Client: One aspartate stands out beside the hydrophobic residues of this site on SKP1-like protein 1B from Cryptomeria japonica.

The target is: MAEERNVILLSSDNEQFHVEFEEALQMKYVKNVIKLQGDDKKFIKDSDSDRVLTVTNVSSSIFKKVIEYIRYHLEANKSNKPKEEVKNWDTQFVNVNEQILVNLLMAADFLDVSNLLDLLCQTVADKIKDLSPEQIRERFNIKNDFTPEEEDQIRREIQWAFD

My starting minibinder is: MERIIFYPLLKVLLSPEATEEELKELDEVLKQYMRENGIDPEEFEKDEELNEDIERIGRRIREAVERSRQ

Predicted complex (target, then binder):
């Protein structure tokens, strides 16, 4: 079968993500696993229509954001969206707290989503480029914790991605 | 789990500009954080693949900072 159906990705917390084959190929980690399909009987025997891959290092909350990025950019390319519109979308996409940003960095690196990784690295660089080492420590080494209100705010900011 | 790598990444980002004393203090904070979360710091340091990933990402960010300052 030349065109494969959906790929099922399992997050570290065992949530299933159904992505189209074209979307899966944007994650080079997944692309390489698919290319080895002869060596992985699970892809061949789990379903005539689906491929399943477990990703042990990426939580469902972060996976949702990675998939959101991939889906937007595939659609934007197909629609020939103006570069300014795409840049504005990216700016809003990375408008998250630093902990989420770092988690996205690690996921983008592991899944090998080069465009996302470049965006995230530049975002962190822009945040720290004018800061002294002392200021960087204060910005990123916030004493141990969000208040309960801050934790709730962060949860609300990403809740739409879960449900 | 996801918070655990934040401090090692921060150490890599600060290392070119931080004093040796500042890096030692950050190391102590990192080790204490790991122990409080049930992570043995010596086992974490032995994970060469993870540490290489953290270093690679840190270098990319530092390079982006240098480009942005020019």
């Amino acid at each position: 079968m030349a065109e494969e159906r959906n790929v099922i990705l399992l997050s570290s917390d065992n949530e299933q993500f159904h992505v189209e084959f074209e979307e899966a190929l944007q994650m080079k980690y997944v692309k390489n696993v698919i290319k080895l399909q002869g060596d992985d009987k699970k892809f061949i025997k789990d379903s005539d229509s689906d491929r399943v891959l477990t990703v042990t290092n990426v939580s469902s909350s972060i996976f949702k954001k990675v998939i959101e990025y991939i889906r937007y950019h595939l659609e934007a390319n197909k629609s020939n969206k103006p570069k300014e519109e795409v840049k504005n979308w990216d700016t809003q996409f990375v408008n998250v707290n630093e902990q989420i940003l770092v988690n996205l960095l690690m996921a983008a690196d592991f899944l090998d989503v080069s465009n996302l990784l470049d965006l995230l690295c530049q975002t962190v660089a822009d945040k720290i480029k004018d800061l002294s080492p002392e200021q960087i420590r204060e910005r990123f080494n916030i004493k141990n914790d969000f208040t309960p209100e801050e934790e709730d705010q962060i949860r609300r900011e990403i809740q739409w991605a879960f449900d | 789990m996801e918070r655990i790598i934040f401090y090692p990444l921060l150490k890599v980002l600060l290392s070119p500009e931080a004093t040796e004393e500042e890096l030692k203090e950050l190391d102590e904070v990192l080790k204490q954080y790991m122990r409080e979360n049930g992570i043995d710091p010596e086992e974490f340091e032995k994970d060469e693949e993870l540490n290489e990933d953290i270093e690679r990402i840190g270098r990319r960010i530092r390079e982006a900072v240098e480009r942005s300052r020019q």

Consultant: That is target D109, which faces the binder's fourth helix. All structures here are computed, and each effect rests on a model's assessment of the predicted interface, not on measurement.

Client: How do L26M, Y33M and D53P compare with the start? Binder D53 lies near target D109; the other two, in helix 2, lack steady contacts.

Consultant: This trial probably outperforms it and becomes the working design. Binder M33 meets target F146, and the proline grazes target M106 and D109. Relieving repulsion between aspartates may help, though no change is isolated.

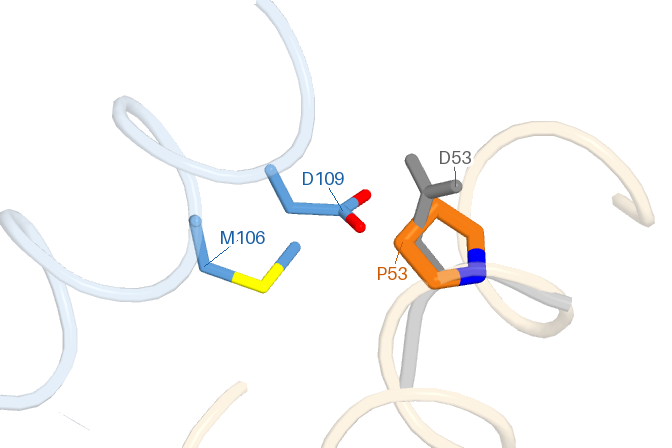
D53P beside target M106 and D109, with the old side chain gray, the new orange and target residues blue. In every panel, a dashed line is a polar contact in that particular model; only those that persist from model to model count as bonds in the text.

Client: What is the effect of E22D, V29I and I57Y? Binder I57 rests against target L105, M106 and D109; the valine grazes target I154, and the glutamate has no steady partner.

Consultant: Negative, and strongly so in the prediction. No reliable placement emerges. Tyrosine may be too bulky where isoleucine fits.

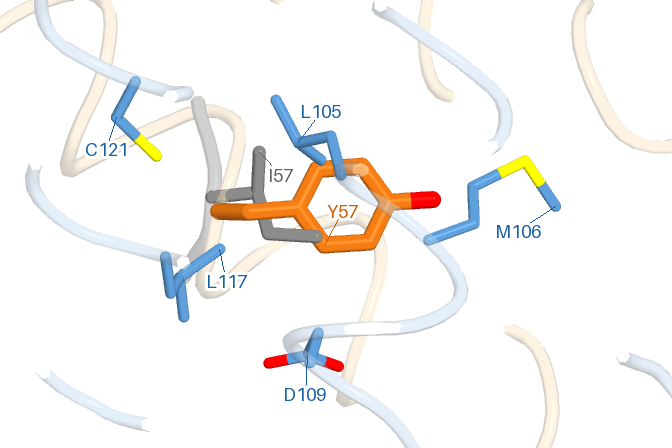
I57Y among target L105, M106 and D109.

Client: Do we lose affinity with Y7F, L14V and M26Q? In helix 1, the tyrosine touches target I142 and the leucine target P133 and I136; the methionine lacks steady contact.

Consultant: No, predicted affinity is about the same, so the working design stands. The binder shifts: its V14 keeps only target P133, its Q26 brushes target R137, and its F6 leaves target F140.

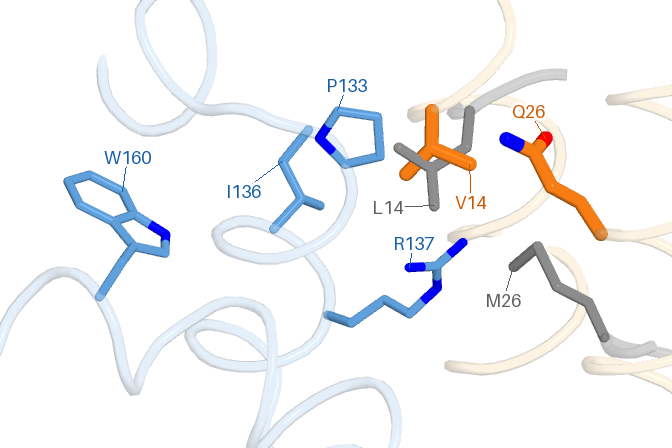
L14V and M26Q near target P133, I136 and R137.

Client: Could L9D, A64N and V65S cost some grip? Binder L9 grazes target V102, binder A64 grazes target C121, Q122 and A125, and binder V65 lies against target A125, I128 and K129.

Consultant: Yes, the modelled grip loosens sharply, leaving no dependable arrangement. Polar side chains probably suit this largely nonpolar surface poorly.

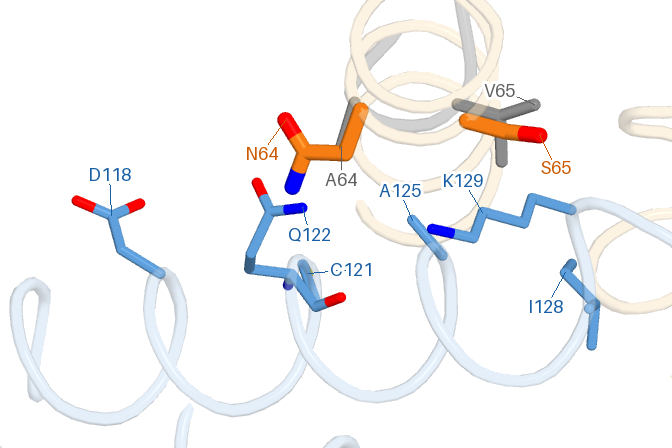
A64N and V65S near target Q122, A125, I128 and K129.

Client: What do R3H, L10A and E22L do to the complex's strength? The arginine contacts target I142 and salt-bridges target D145, the leucine touches target I136 and R137, and the glutamate is unpartnered.

Consultant: Nothing notable is predicted, and they are set aside. As the binder shifts, histidine finds target Q99 and I154, alanine target F140, and leucine target P133. New contacts may offset lost ones.

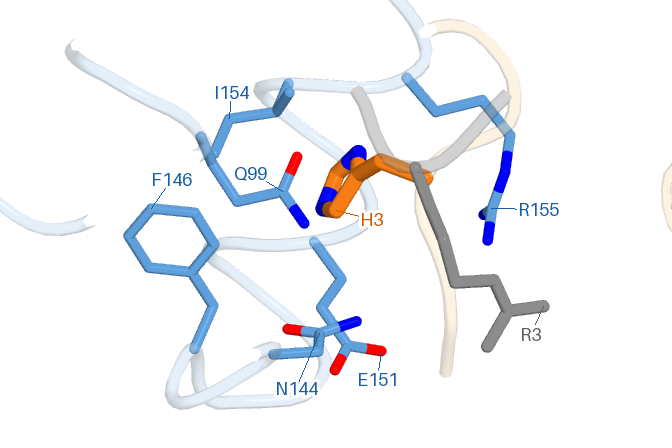
R3H near target Q99 and I154.

Client: Evaluate R3K, L14M and M26F. Binder R3 contacts target I142 and D145, binder L14 contacts target P133 and I136, and binder M26 holds nothing steadily.

Consultant: They probably match the working design, which stays. Lysine only brushes target N144, methionine preserves leucine's contacts, and phenylalanine reaches target R137. The salt bridge seems dispensable.

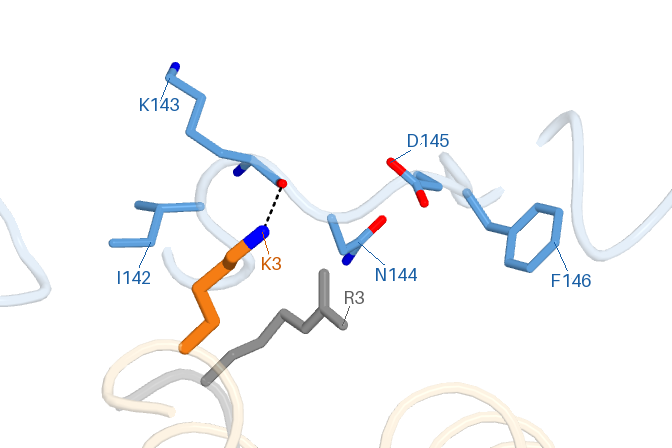
R3K near target I142, N144 and D145.

Client: Briefly, what is the effect of F6W, L14Y and M33I? Binder F6 nestles against target V102, F140 and I142; the leucine meets target P133 and I136, the methionine target F146.

Consultant: Neutral, by prediction, so none is kept. Tryptophan hydrogen-bonds to target E98's backbone and reaches target V124, while the other two positions lose contact, perhaps cancelling a gain.

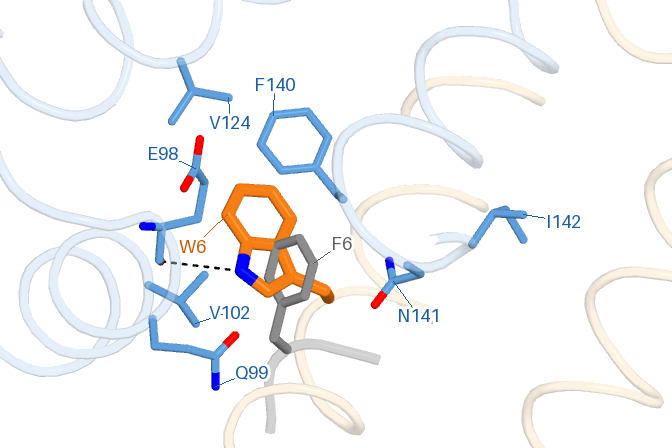
F6W among target E98, V102, V124 and F140.

Client: If we make L9M, do we lose affinity? That helix 1 leucine only skims target V102.

Consultant: No, we gain predicted affinity, and the change carries forward. Methionine settles against target M106, and binder F6 picks up target V124. The longer, flexible chain probably reaches nonpolar surface that leucine misses.

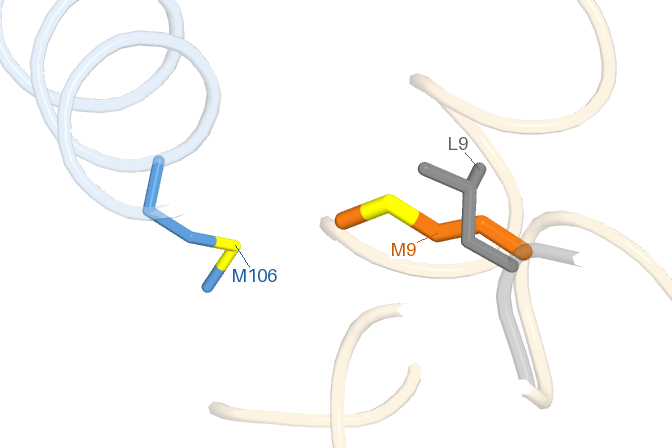
L9M beside target M106.

Client: Could V29Q cost any grip? This helix 2 valine now grazes target N141.

Consultant: Yes, the computed grip loosens, so valine stays. Glutamine merely brushes target R137, perhaps leaving its amide without a partner in this setting.

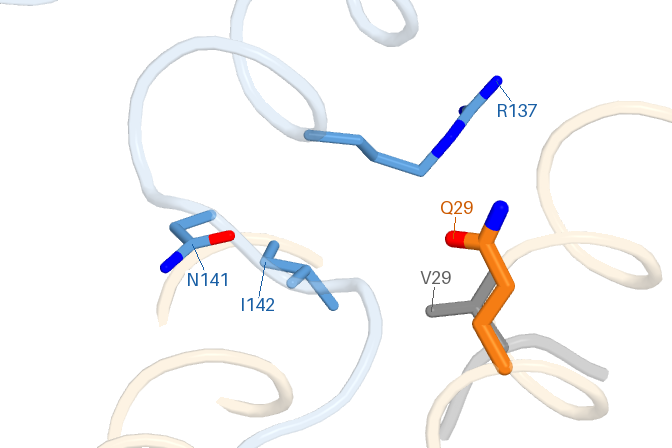
V29Q near target R137, N141 and I142.

Client: What do I61K and A64G do to the complex? In helix 4, the isoleucine sits on target C121 and V124, the alanine on target Q122.

Consultant: They are predicted to weaken it greatly, with no trustworthy placement. Lysine would put charge on a hydrophobic patch, and glycine may destabilize the helix.

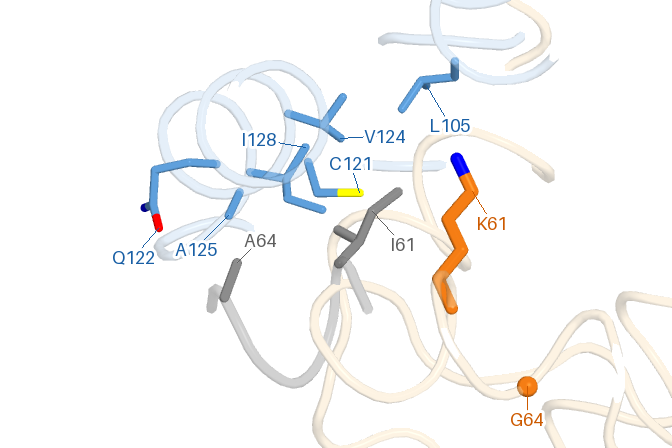
I61K and A64G overlaid on the earlier pose, near target C121, Q122 and V124.

Client: Assess E22A, R56Y and S68G. The glutamate now touches target P133, the arginine salt-bridges target D109, and the serine hydrogen-bonds to target Q122.

Consultant: They probably fall far below the working design, and the binder's position becomes uncertain. Removing two polar anchors together is a plausible cause.

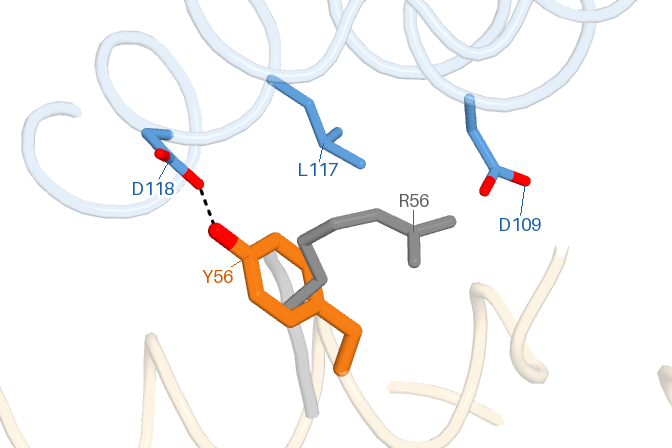
R56Y near target D109, L117 and D118.

Client: How do L14V and E55Q affect binding? The leucine touches target P133 and I136; the helix 4 glutamate has no steady partner.

Consultant: Positive, in the model, and both join the working design. Valine keeps only target P133, and glutamine remains unpartnered, but binder R3 and Y7 gain target F140. A smaller residue may let helix 1 resettle, although the earlier trial containing L14V shows no gain.

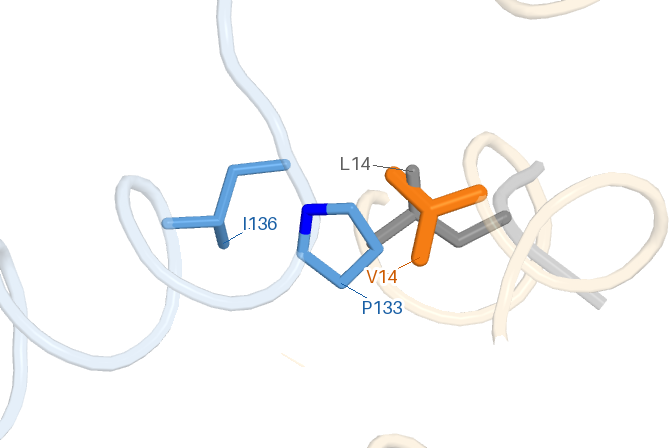
L14V beside target P133 and I136.

Client: Do we lose affinity with V14L, M33Y and P53D? These currently touch target P133, F140 and M106, respectively.

Consultant: Yes, expected affinity falls. Leucine adds target I136 and R137, and tyrosine hydrogen-bonds to target D145, but the binder shifts and its R3 and Y7 leave target F140. That loss, or renewed repulsion from target D109, may outweigh the additions.

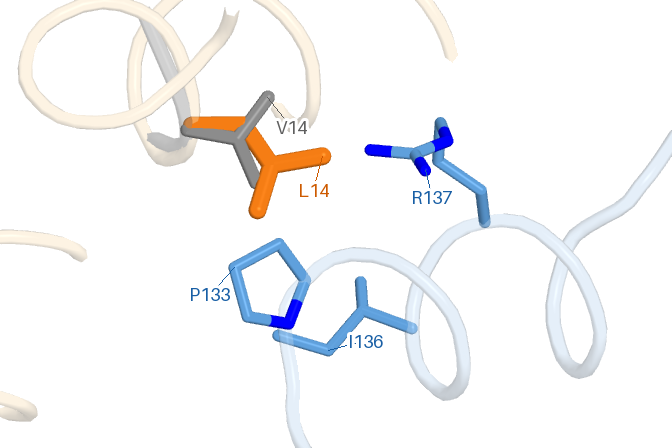
V14L beside target P133, I136 and R137.

Client: Could E2R, F6Y and P53N loosen the grip? The glutamate touches target Q99 and V102; the phenylalanine target E98, V102, V124 and F140; the proline target M106.

Consultant: Yes, the predicted grip loosens greatly. In a shifted pose, tyrosine retains only target V102, arginine skims target S59 and N103, and asparagine skims target D109. The added hydroxyl may fit poorly, though any of the three could contribute.

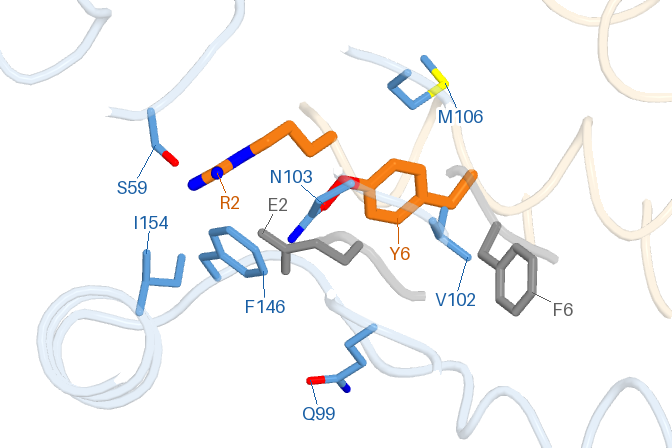
F6Y and E2R near target S59, V102 and N103.

Client: What do P8R, V29Q and N37E do to the complex's strength? The valine now rests on target R137; the others lack steady contacts.

Consultant: They strengthen it in the prediction, and all are kept. Glutamine hydrogen-bonds to the backbones of target R137 and F140, so a satisfied amide may explain the contrast with V29Q alone. The other two remain unpartnered, and contacts do not explain their role.

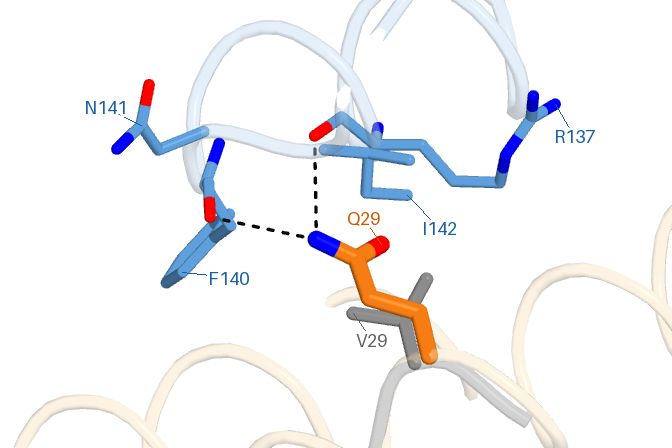
V29Q near target R137, F140 and N141.

Client: Evaluate Y7F. The tyrosine now lies against target I136, R137 and F140.

Consultant: It probably matches the working design, so tyrosine stays. Phenylalanine keeps those contacts, suggesting the ring matters more than the hydroxyl.

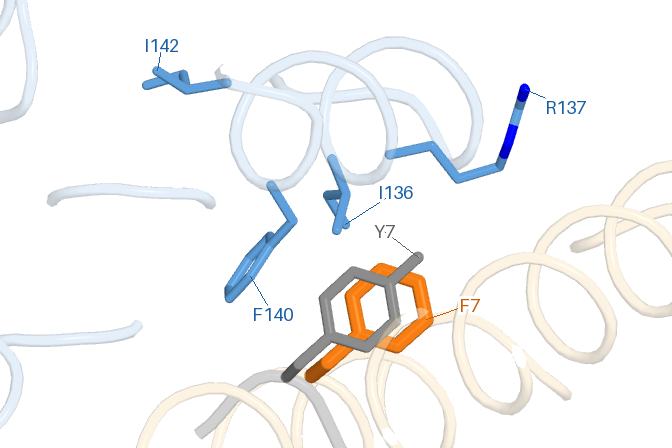
Y7F among target I136, R137 and F140.

Client: And E2H? The glutamate touches target Q99 and V102 and hydrogen-bonds to target N103.

Consultant: Neutral, as modelled, and not adopted. Histidine meets target E98, Q99 and V102, perhaps compensating for the lost bond.

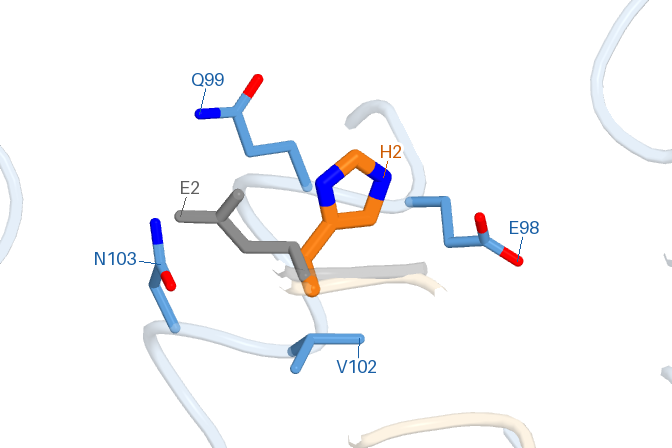
E2H near target E98, Q99, V102 and N103.

Client: Which design is best overall?

Consultant: The one carrying P8R, L9M, L14V, L26M, V29Q, Y33M, N37E, D53P and E55Q, predicted to bind far better than the start.

Its sequence is: MERIIFYRMLKVLVSPEATEEELKEMDEQLKQMMREEGIDPEEFEKDEELNEPIQRIGRRIREAVERSRQ

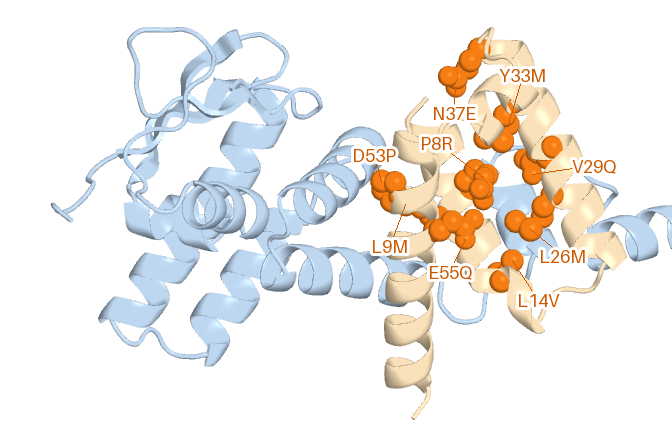
The final complex, with the target pale blue, the binder pale orange and changed side chains as orange spheres.

Client: What does this target want from a binder?

Consultant: The predictions favor a hydrophobic core with polar edges. On binder helix 1, that means rings at 6 and 7 around target F140, and methionine at 9 against target M106. On helix 4, isoleucines at 57 and 61 cover target L105, M106, C121 and V124, with small nonpolar residues at 64 and 65.

At the edges, they favor binder R56 pairing with target D109, binder S68 bonding to target Q122, and glutamine at binder position 29 when it can reach the target's backbone. Binder positions 3 and 14 appear tolerant.

They argue against an acid at binder position 53, charge or extra bulk among helix 4's hydrophobic contacts, glycines in that helix, and possibly tyrosine at 6. Those warnings come from grouped changes, so each remains an inference.